User: Which surface of the target does this nanobody cover? The target is a plasmid stabilization protein from Planctomycetota, or possibly one domain of it.

Target sequence: MTYTVVWKPAAEDELARMWTDAADRAAVTAAANDIDRLLGSSPHDQGESRSGAVRVMFLHPLGVFFHTEDEDRIVSVLRVWRVT

Starting nanobody: QVQLQESGGGLVQAGGSLRLSCAASGNTYSISPMGWYRQAPGKEREFVAAIFSDGSTKYADSVKGRFTISRDNAKNTVYLQMNSLKPEDTAVYYCASGFRGYWGQGTQVTVSS

A model of the two together, with the target as the first chain:
């Protein structure tokens, strides 16, 4: 689509650990994949500004911080956590 | 997209060893973290081992001390060294980035007594 979404290693590890221990693994997977898809197509339509170029987005059961580099067409997922 | 292909399965006597390989192709950012899962006939798929981006590992209690997960980033390959195999280890073994929904096709491991 328009942007390449890159999950930082720390974010990938956070997601993998929560998924491994989750009772609702399918929901965690679906949310992670939907976040990836939405950020790849329209990152500026997602979430809300936090500070500078960092934005926060929620898609149950997950929250993420992400950063968009428009010149390179890259979105970096910086952190991921479980929203209870 | 990521494609995962397992190899190294087969028939082995109890007490023996096998080394499984999982080769990843496509976007290399998605091969870390990676895990191994297994499914015996009539049973649900269960977690075996995982390796994370920081190099840390996690094992199911049933395999701890006998199995070792490792990674070769240059080859985009994750390994499962299985030692002291038991008949109850008989299963189809899958490598996976399960949090992303990427699964290999599986490789059969059969441990005979």
């Amino acid at each position: 689509m328009t942007y390449t979404v890159v999950w930082k290693p720390a974010a990938e590890d956070e997601l993998a650990r929560m998924w491994t221990d989750a009772a609702d693994r399918a929901a965690v997977t679906a949310a992670a994949n939907d976040i990836d898809r939405l950020l790849g197509s329209s990152p500026h339509d997602q979430g809300e500004s936090r500070s500078g170029a960092v934005r926060v987005m929620f898609l149950h059961p997950l929250g993420v911080f992400f950063h968009t580099e428009d010149e390179d067409r890259i979105v970096s997922v910086l952190r991921v956590w479980r929203v209870t | 997209q990521v494609q995962l292909q397992e190899s190294g399965g087969g028939l082995v006597q109890a007490g023996g060893s096998l080394r499984l390989s999982c080769a990843a192709s496509g976007n290399t950012y998605s091969i870390s973290p990676m895990g191994w899962y297994r499914q015996a006939p009539g049973k649900e798929r269960e977690f075996v081992a995982a390796i994370f981006s920081d190099g840390s590992t996690k094992y199911a209690d049933s395999v701890k001390g006998r199995f070792t997960i490792s990674r070769d980033n240059a080859k985009n390959t994750v390994y499962l060294q299985m030692n002291s195999l038991k008949p109850e280890d008989t299963a189809v073994y899958y490598c996976a980035s399960g949090f992303r929904g990427y699964w290999g096709q599986g490789t059969q491991v059969t441990v005979s007594s």

Advisor: It covers a helical face, where the target's L15, A16 and W19 form a hydrophobic patch bordered by charged E12, D13, R17 and D21. Numbering runs sequentially along each chain, without an antibody scheme. Every structure and binding effect here is computed, not measured. Each variant is compared with the template, the best design so far.

User: What do F99→H and R100→T do in the nanobody's CDR3? F99 rests on target L15, A16 and W19, with a backbone hydrogen bond to T29, while R100 forms a salt bridge with target E12.

Advisor: The variant is predicted to bind worse. Its placement is too uncertain to read contacts from, though threonine cannot supply the charge that pairs with E12.

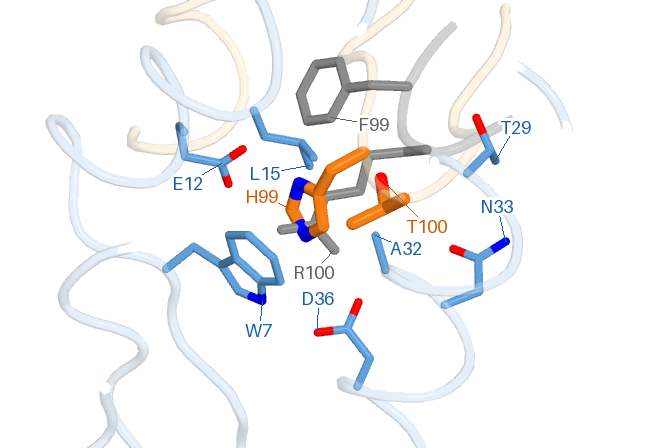
F99→H and R100→T near target E12, L15 and T29, with old side chains in gray, new ones in orange and target residues in blue. Only one of the repeated predictions is pictured each time, with dashes for its possible hydrogen bonds; the description keeps to bonds found in a majority of the models.

User: And P33→S with G101→A? P33 in CDR1 lies against target E12, D13 and A16, and G101 in CDR3 only grazes target T29.

Advisor: Computed binding goes down sharply, and no reliable pose emerges. Serine may give up proline's rigidity and nonpolar surface, or alanine may restrict a turn that glycine allows.

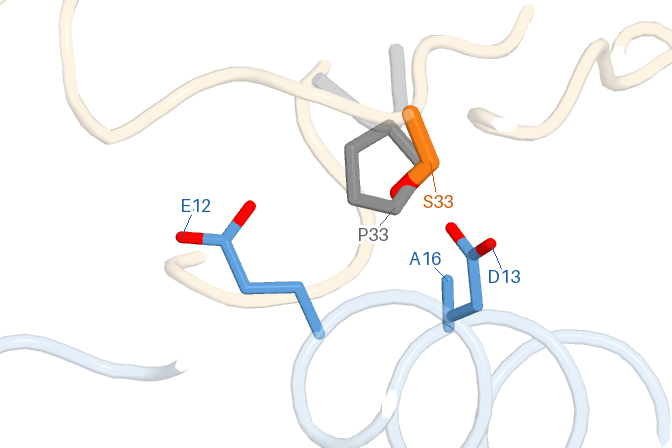
P33→S beside target E12, D13 and A16.

User: Suppose G101→A comes with F99→L, replacing the ring on the hydrophobic patch?

Advisor: That ranks worse, without a dependable pose. Leucine is hydrophobic but may fill the space less well than a flat ring, although the alanine could also be responsible.

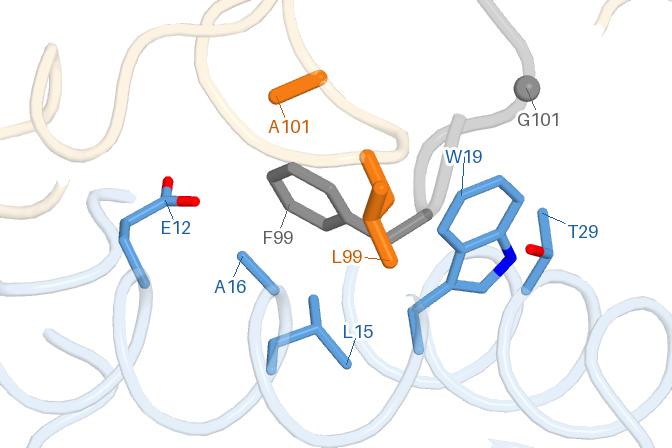
F99→L and G101→A with target L15, A16, W19 and T29.

User: In CDR2, D54 forms a salt bridge with target R17 and a backbone hydrogen bond to the like-charged D13. K58 pairs with target D21. What about D54→R and K58→V?

Advisor: Together they are expected to hurt badly. The pose is unresolved, but both salt bridges lose their binder-side partner, and arginine could repel R17.

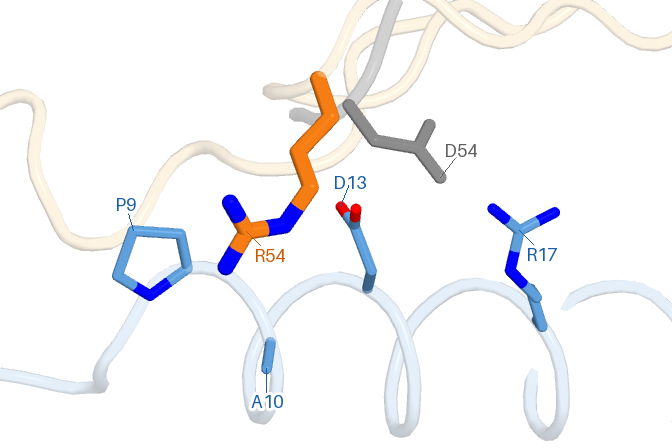
D54→R near target D13 and R17, with the variant laid onto the template's pose.

User: S56 in CDR2 hydrogen-bonds to target R17. How does S56→G fare alongside F99→L on the patch?

Advisor: The modelled interaction gets much weaker, with no settled placement. Glycine has no hydroxyl to offer R17, which may compound the loss of the ring at 99.

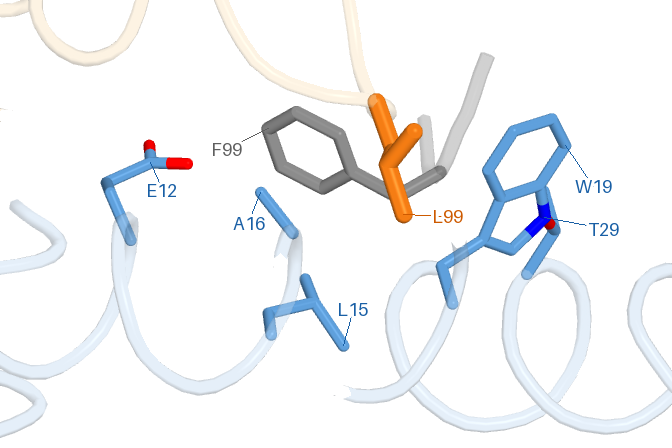
F99→L near target L15, A16 and W19.

User: What if F99→G and R100→L replace the patch-covering ring and the partner of target E12?

Advisor: The prediction is worse binding. G99 retains the backbone bond to target T29 and L100 leans on target L15, but the ring's packing and the salt bridge disappear, as does binder G98's backbone bond to T29. Leucine's contact apparently cannot compensate.

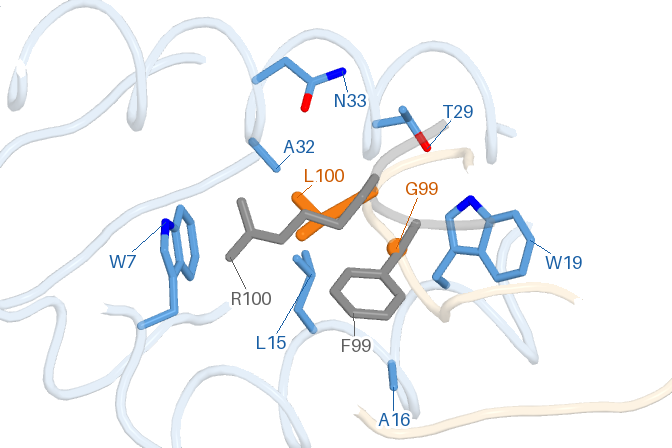
F99→G and R100→L around target L15, W19 and T29.

User: How about larger rings, S56→Y at the contact with target R17 and F99→W on the patch?

Advisor: This variant ranks far worse and has no trustworthy pose. Crowding at either site is a plausible cause.

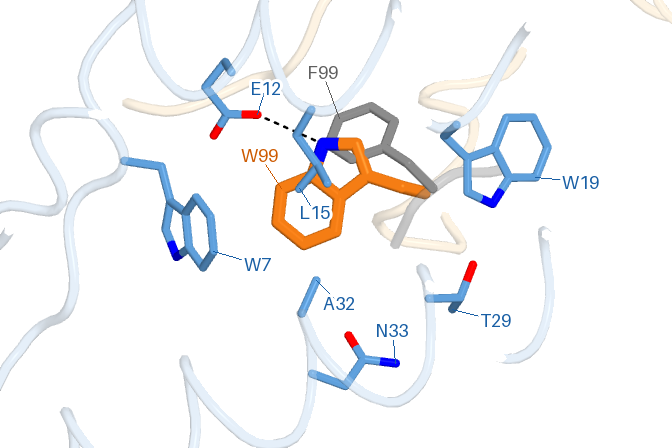
F99→W among target E12, L15, W19 and T29.

User: And D54→V with F99→L, changing the partner of target R17 and the ring against L15, A16 and W19?

Advisor: Computed binding goes down, and the contacts are uncertain. Valine avoids the like charge of target D13 but cannot pair with R17. Leucine at 99 has fared poorly in each pairing, though it is never tested alone.

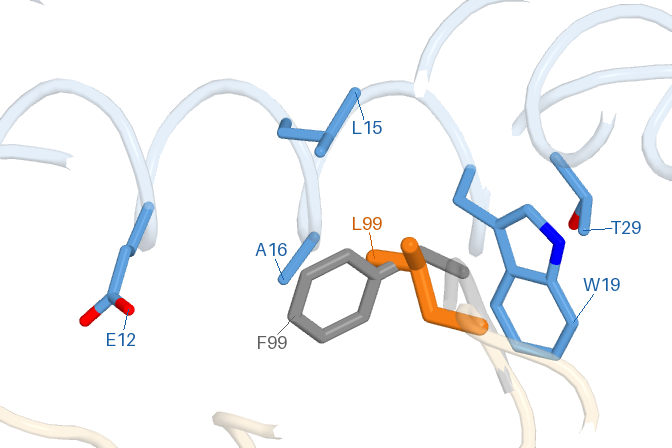
F99→L facing target L15, A16 and W19.

User: M34 in CDR1 has no steady target contact. What happens with M34→A plus F99→H on the patch?

Advisor: The variant is predicted to bind far better and becomes the template. H99 preserves the packing on target L15, A16 and W19 and the backbone bond to T29, and adds a hydrogen bond to E12. A polar ring plausibly suits this boundary between hydrophobic and acidic surface. A34 makes no steady contact but could act indirectly. Since F99→H also appears in the poorer variant with R100→T, its context seems to matter.

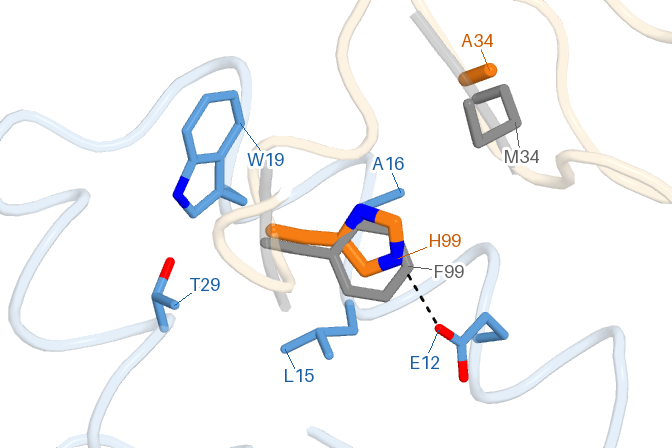
F99→H and M34→A, shown with target E12, L15, A16 and W19.

User: What about I31→V and S53→T? I31 in CDR1 lacks steady contact, while S53 in CDR2 hydrogen-bonds to target D13 through both backbone and side chain.

Advisor: These are expected to help, and both join the template. T53 keeps those bonds and also packs against D13, as does binder P33. The extra methyl group may tighten the fit. V31 has no steady contact, but its share cannot be separated.

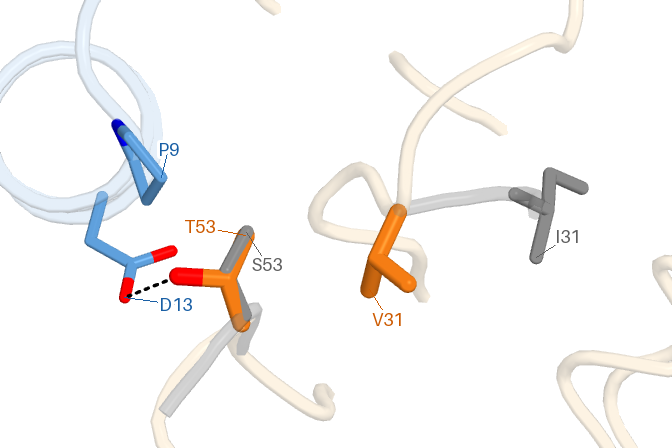
S53→T and I31→V, shown with target P9 and D13.

User: S32 in CDR1 just brushes target E12, and T53 bonds to and packs against D13. What do S32→R and T53→I do?

Advisor: The modelled interaction gets stronger, so both are carried forward. I53 gives up the side-chain hydrogen bond, keeps the backbone one, and spreads across target P9, E12 and D13. Broader packing may outweigh the lost bond. R32 has no steady partner, though its charge might favor this acidic region.

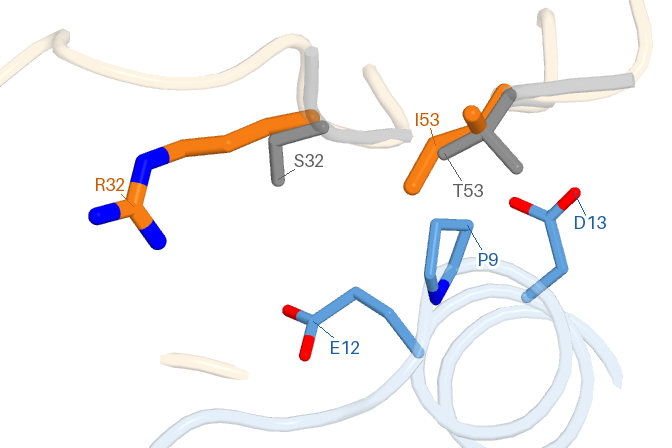
T53→I and S32→R, shown with target P9, E12 and D13.

User: In this template, G98 in CDR3 makes backbone hydrogen bonds to target W19 and T29, while H99 covers the patch and bonds to E12 and T29. What about G98→P with H99→I?

Advisor: They rank far worse. P98 only packs on target W19, I99 reaches only L15, and binder R100 loses a contact with target W7. The hydrogen bonds at both substituted positions vanish, suggesting that proline and a branched side chain distort the loop's fit.

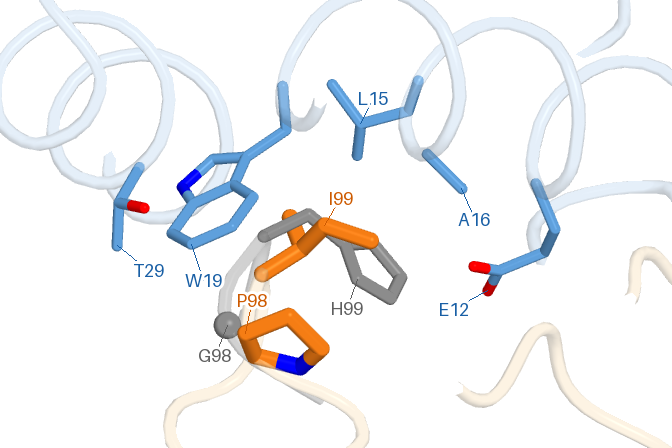
H99→I and G98→P by target L15, W19 and T29.

User: R100 now lies on target W7 and forms salt bridges with E12 and D36. How does R100→S fare with H99→Q on the patch?

Advisor: Computed binding goes down steeply, with no credible pose. Glutamine can hydrogen-bond but has no ring, and serine lacks arginine's reach and charge. Either loss could matter.

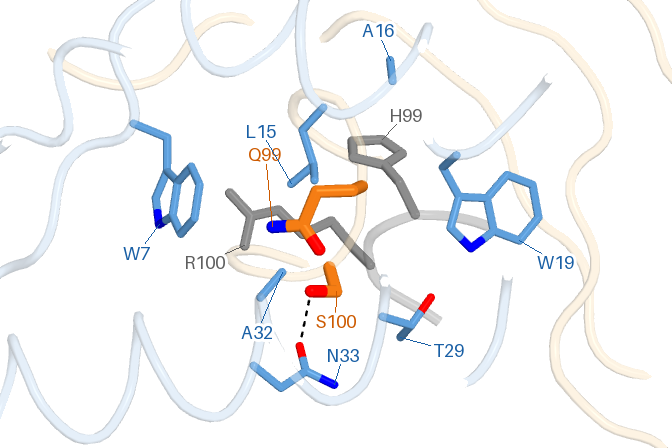
H99→Q and R100→S near target W7, L15, W19 and T29.

User: What if H99→F restores the original ring, together with P33→S? H99 bonds to target E12, and P33 now rests on E12 and A16.

Advisor: The pair is expected to hurt. F99 covers the patch and packs on target E12 without hydrogen-bonding to it, while S33 only skims D13 and A16. Binder R100 loses its contact with target W7. Binder R32 gains a salt bridge with E12, apparently too little to offset those losses.

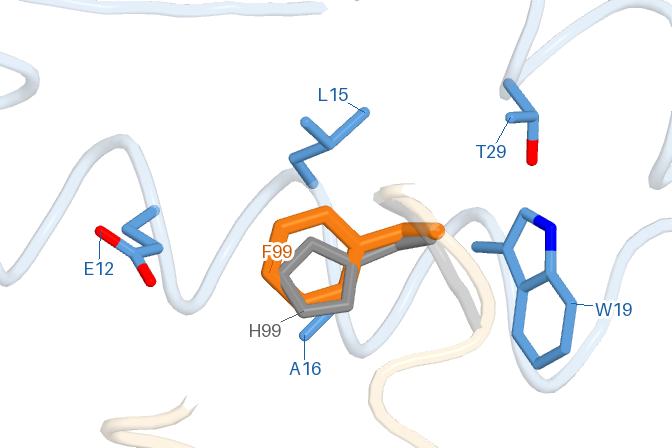
H99→F beside target E12, L15, A16 and W19.

User: And H99→F with I53→S, changing the hydrogen-bond partner of target E12 and the side chain across P9, E12 and D13?

Advisor: That is predicted to bind much worse. S53 hydrogen-bonds to target D13 and the backbone of P9 but loses isoleucine's packing. F99 holds the patch without the E12 bond. The result fits a preference for bulk at 53 and a polar ring at 99, without isolating either.

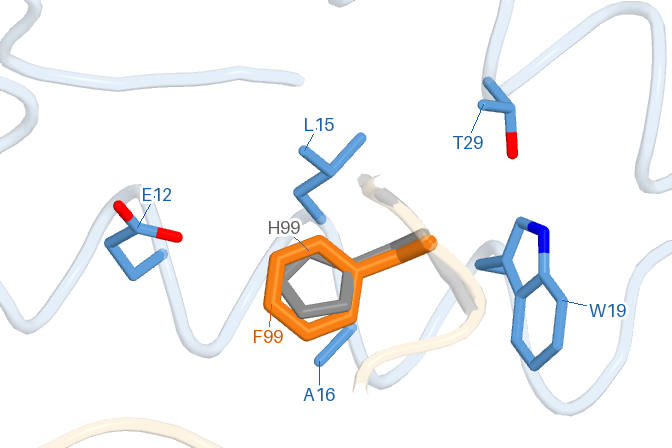
H99→F with target E12, L15, W19 and T29.

User: What do S56→D and K58→R do? S56 hydrogen-bonds to target R17, and K58 pairs with target D21.

Advisor: The variant ranks about the same, so the template stays. D56 forms a salt bridge with R17. R58 keeps the bridge to D21 and packs on R17, but brings a like charge close to it. Gain and repulsion may cancel.

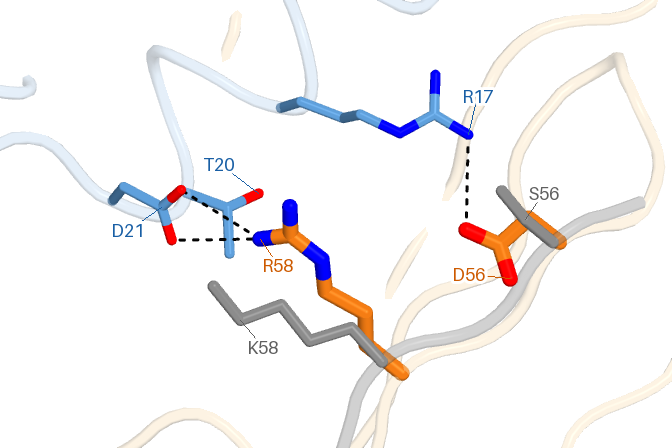
K58→R and S56→D near target R17, T20 and D21.

User: F52 in CDR2 sits against target D13, A16 and R17, and R100 contacts W7, E12 and D36. What about F52→L with R100→K?

Advisor: The modelled interaction gets far weaker, and the pose is unreliable. Leucine keeps hydrophobicity and lysine keeps charge, so shape may matter, whether it is phenylalanine's flat ring or arginine's broad tip spanning two acids.

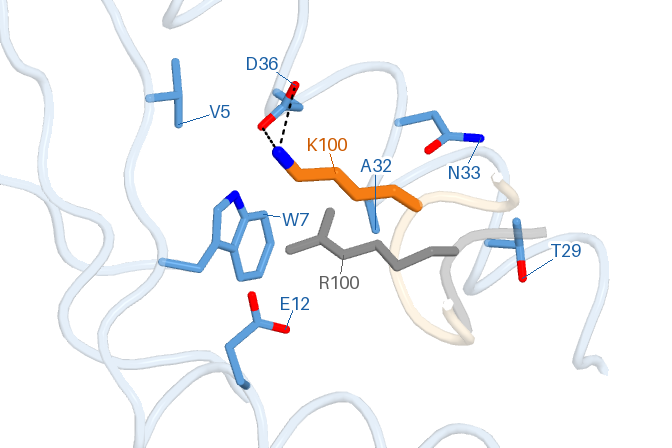
R100→K near target W7, E12 and D36.

User: Which design comes out best, and what does this target want from a binder?

Advisor: The best carries I31→V, S32→R, M34→A, S53→I and F99→H. It is predicted to bind far better than the start, with a confidently modelled interface.

Final nanobody: QVQLQESGGGLVQAGGSLRLSCAASGNTYSVRPAGWYRQAPGKEREFVAAIFIDGSTKYADSVKGRFTISRDNAKNTVYLQMNSLKPEDTAVYYCASGHRGYWGQGTQVTVSS

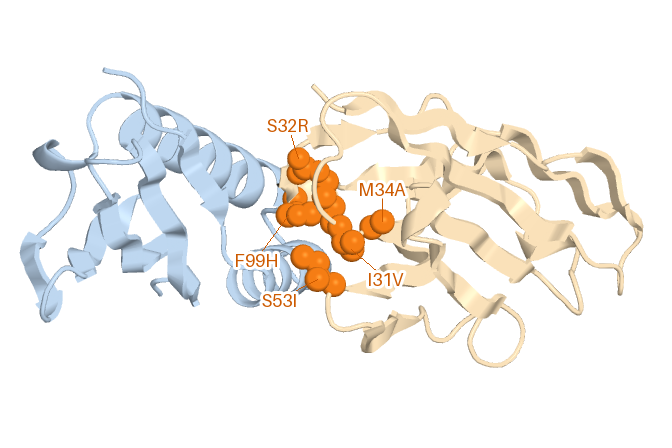
The whole final complex, with the target in pale blue, the binder in pale orange and side chains that differ from the start as orange spheres.

In CDR3, the predictions favor a compact polar ring, H99, covering target L15, A16 and W19 while hydrogen-bonding to E12. Beside it, G98 supplies backbone bonds to target W19 and T29, and R100 reaches W7, E12 and D36.

Along the helix, they favor nonpolar packing from binder P33, F52 and I53, and charge pairing from binder D54 and K58 to target R17 and D21, respectively. Binder S56 adds a hydrogen bond to R17, and the S56→D and K58→R pair is tolerated. Framework Y37 and W103 rest on target W19, and F47 on T20, though these are never varied.

The predictions disfavor variants that remove or enlarge the ring at 99, replace R100, put proline at 98, shrink 33, 52 or 53, or break the CDR2 salt bridges. Because substitutions always come in pairs, the preference at any single position remains an inference.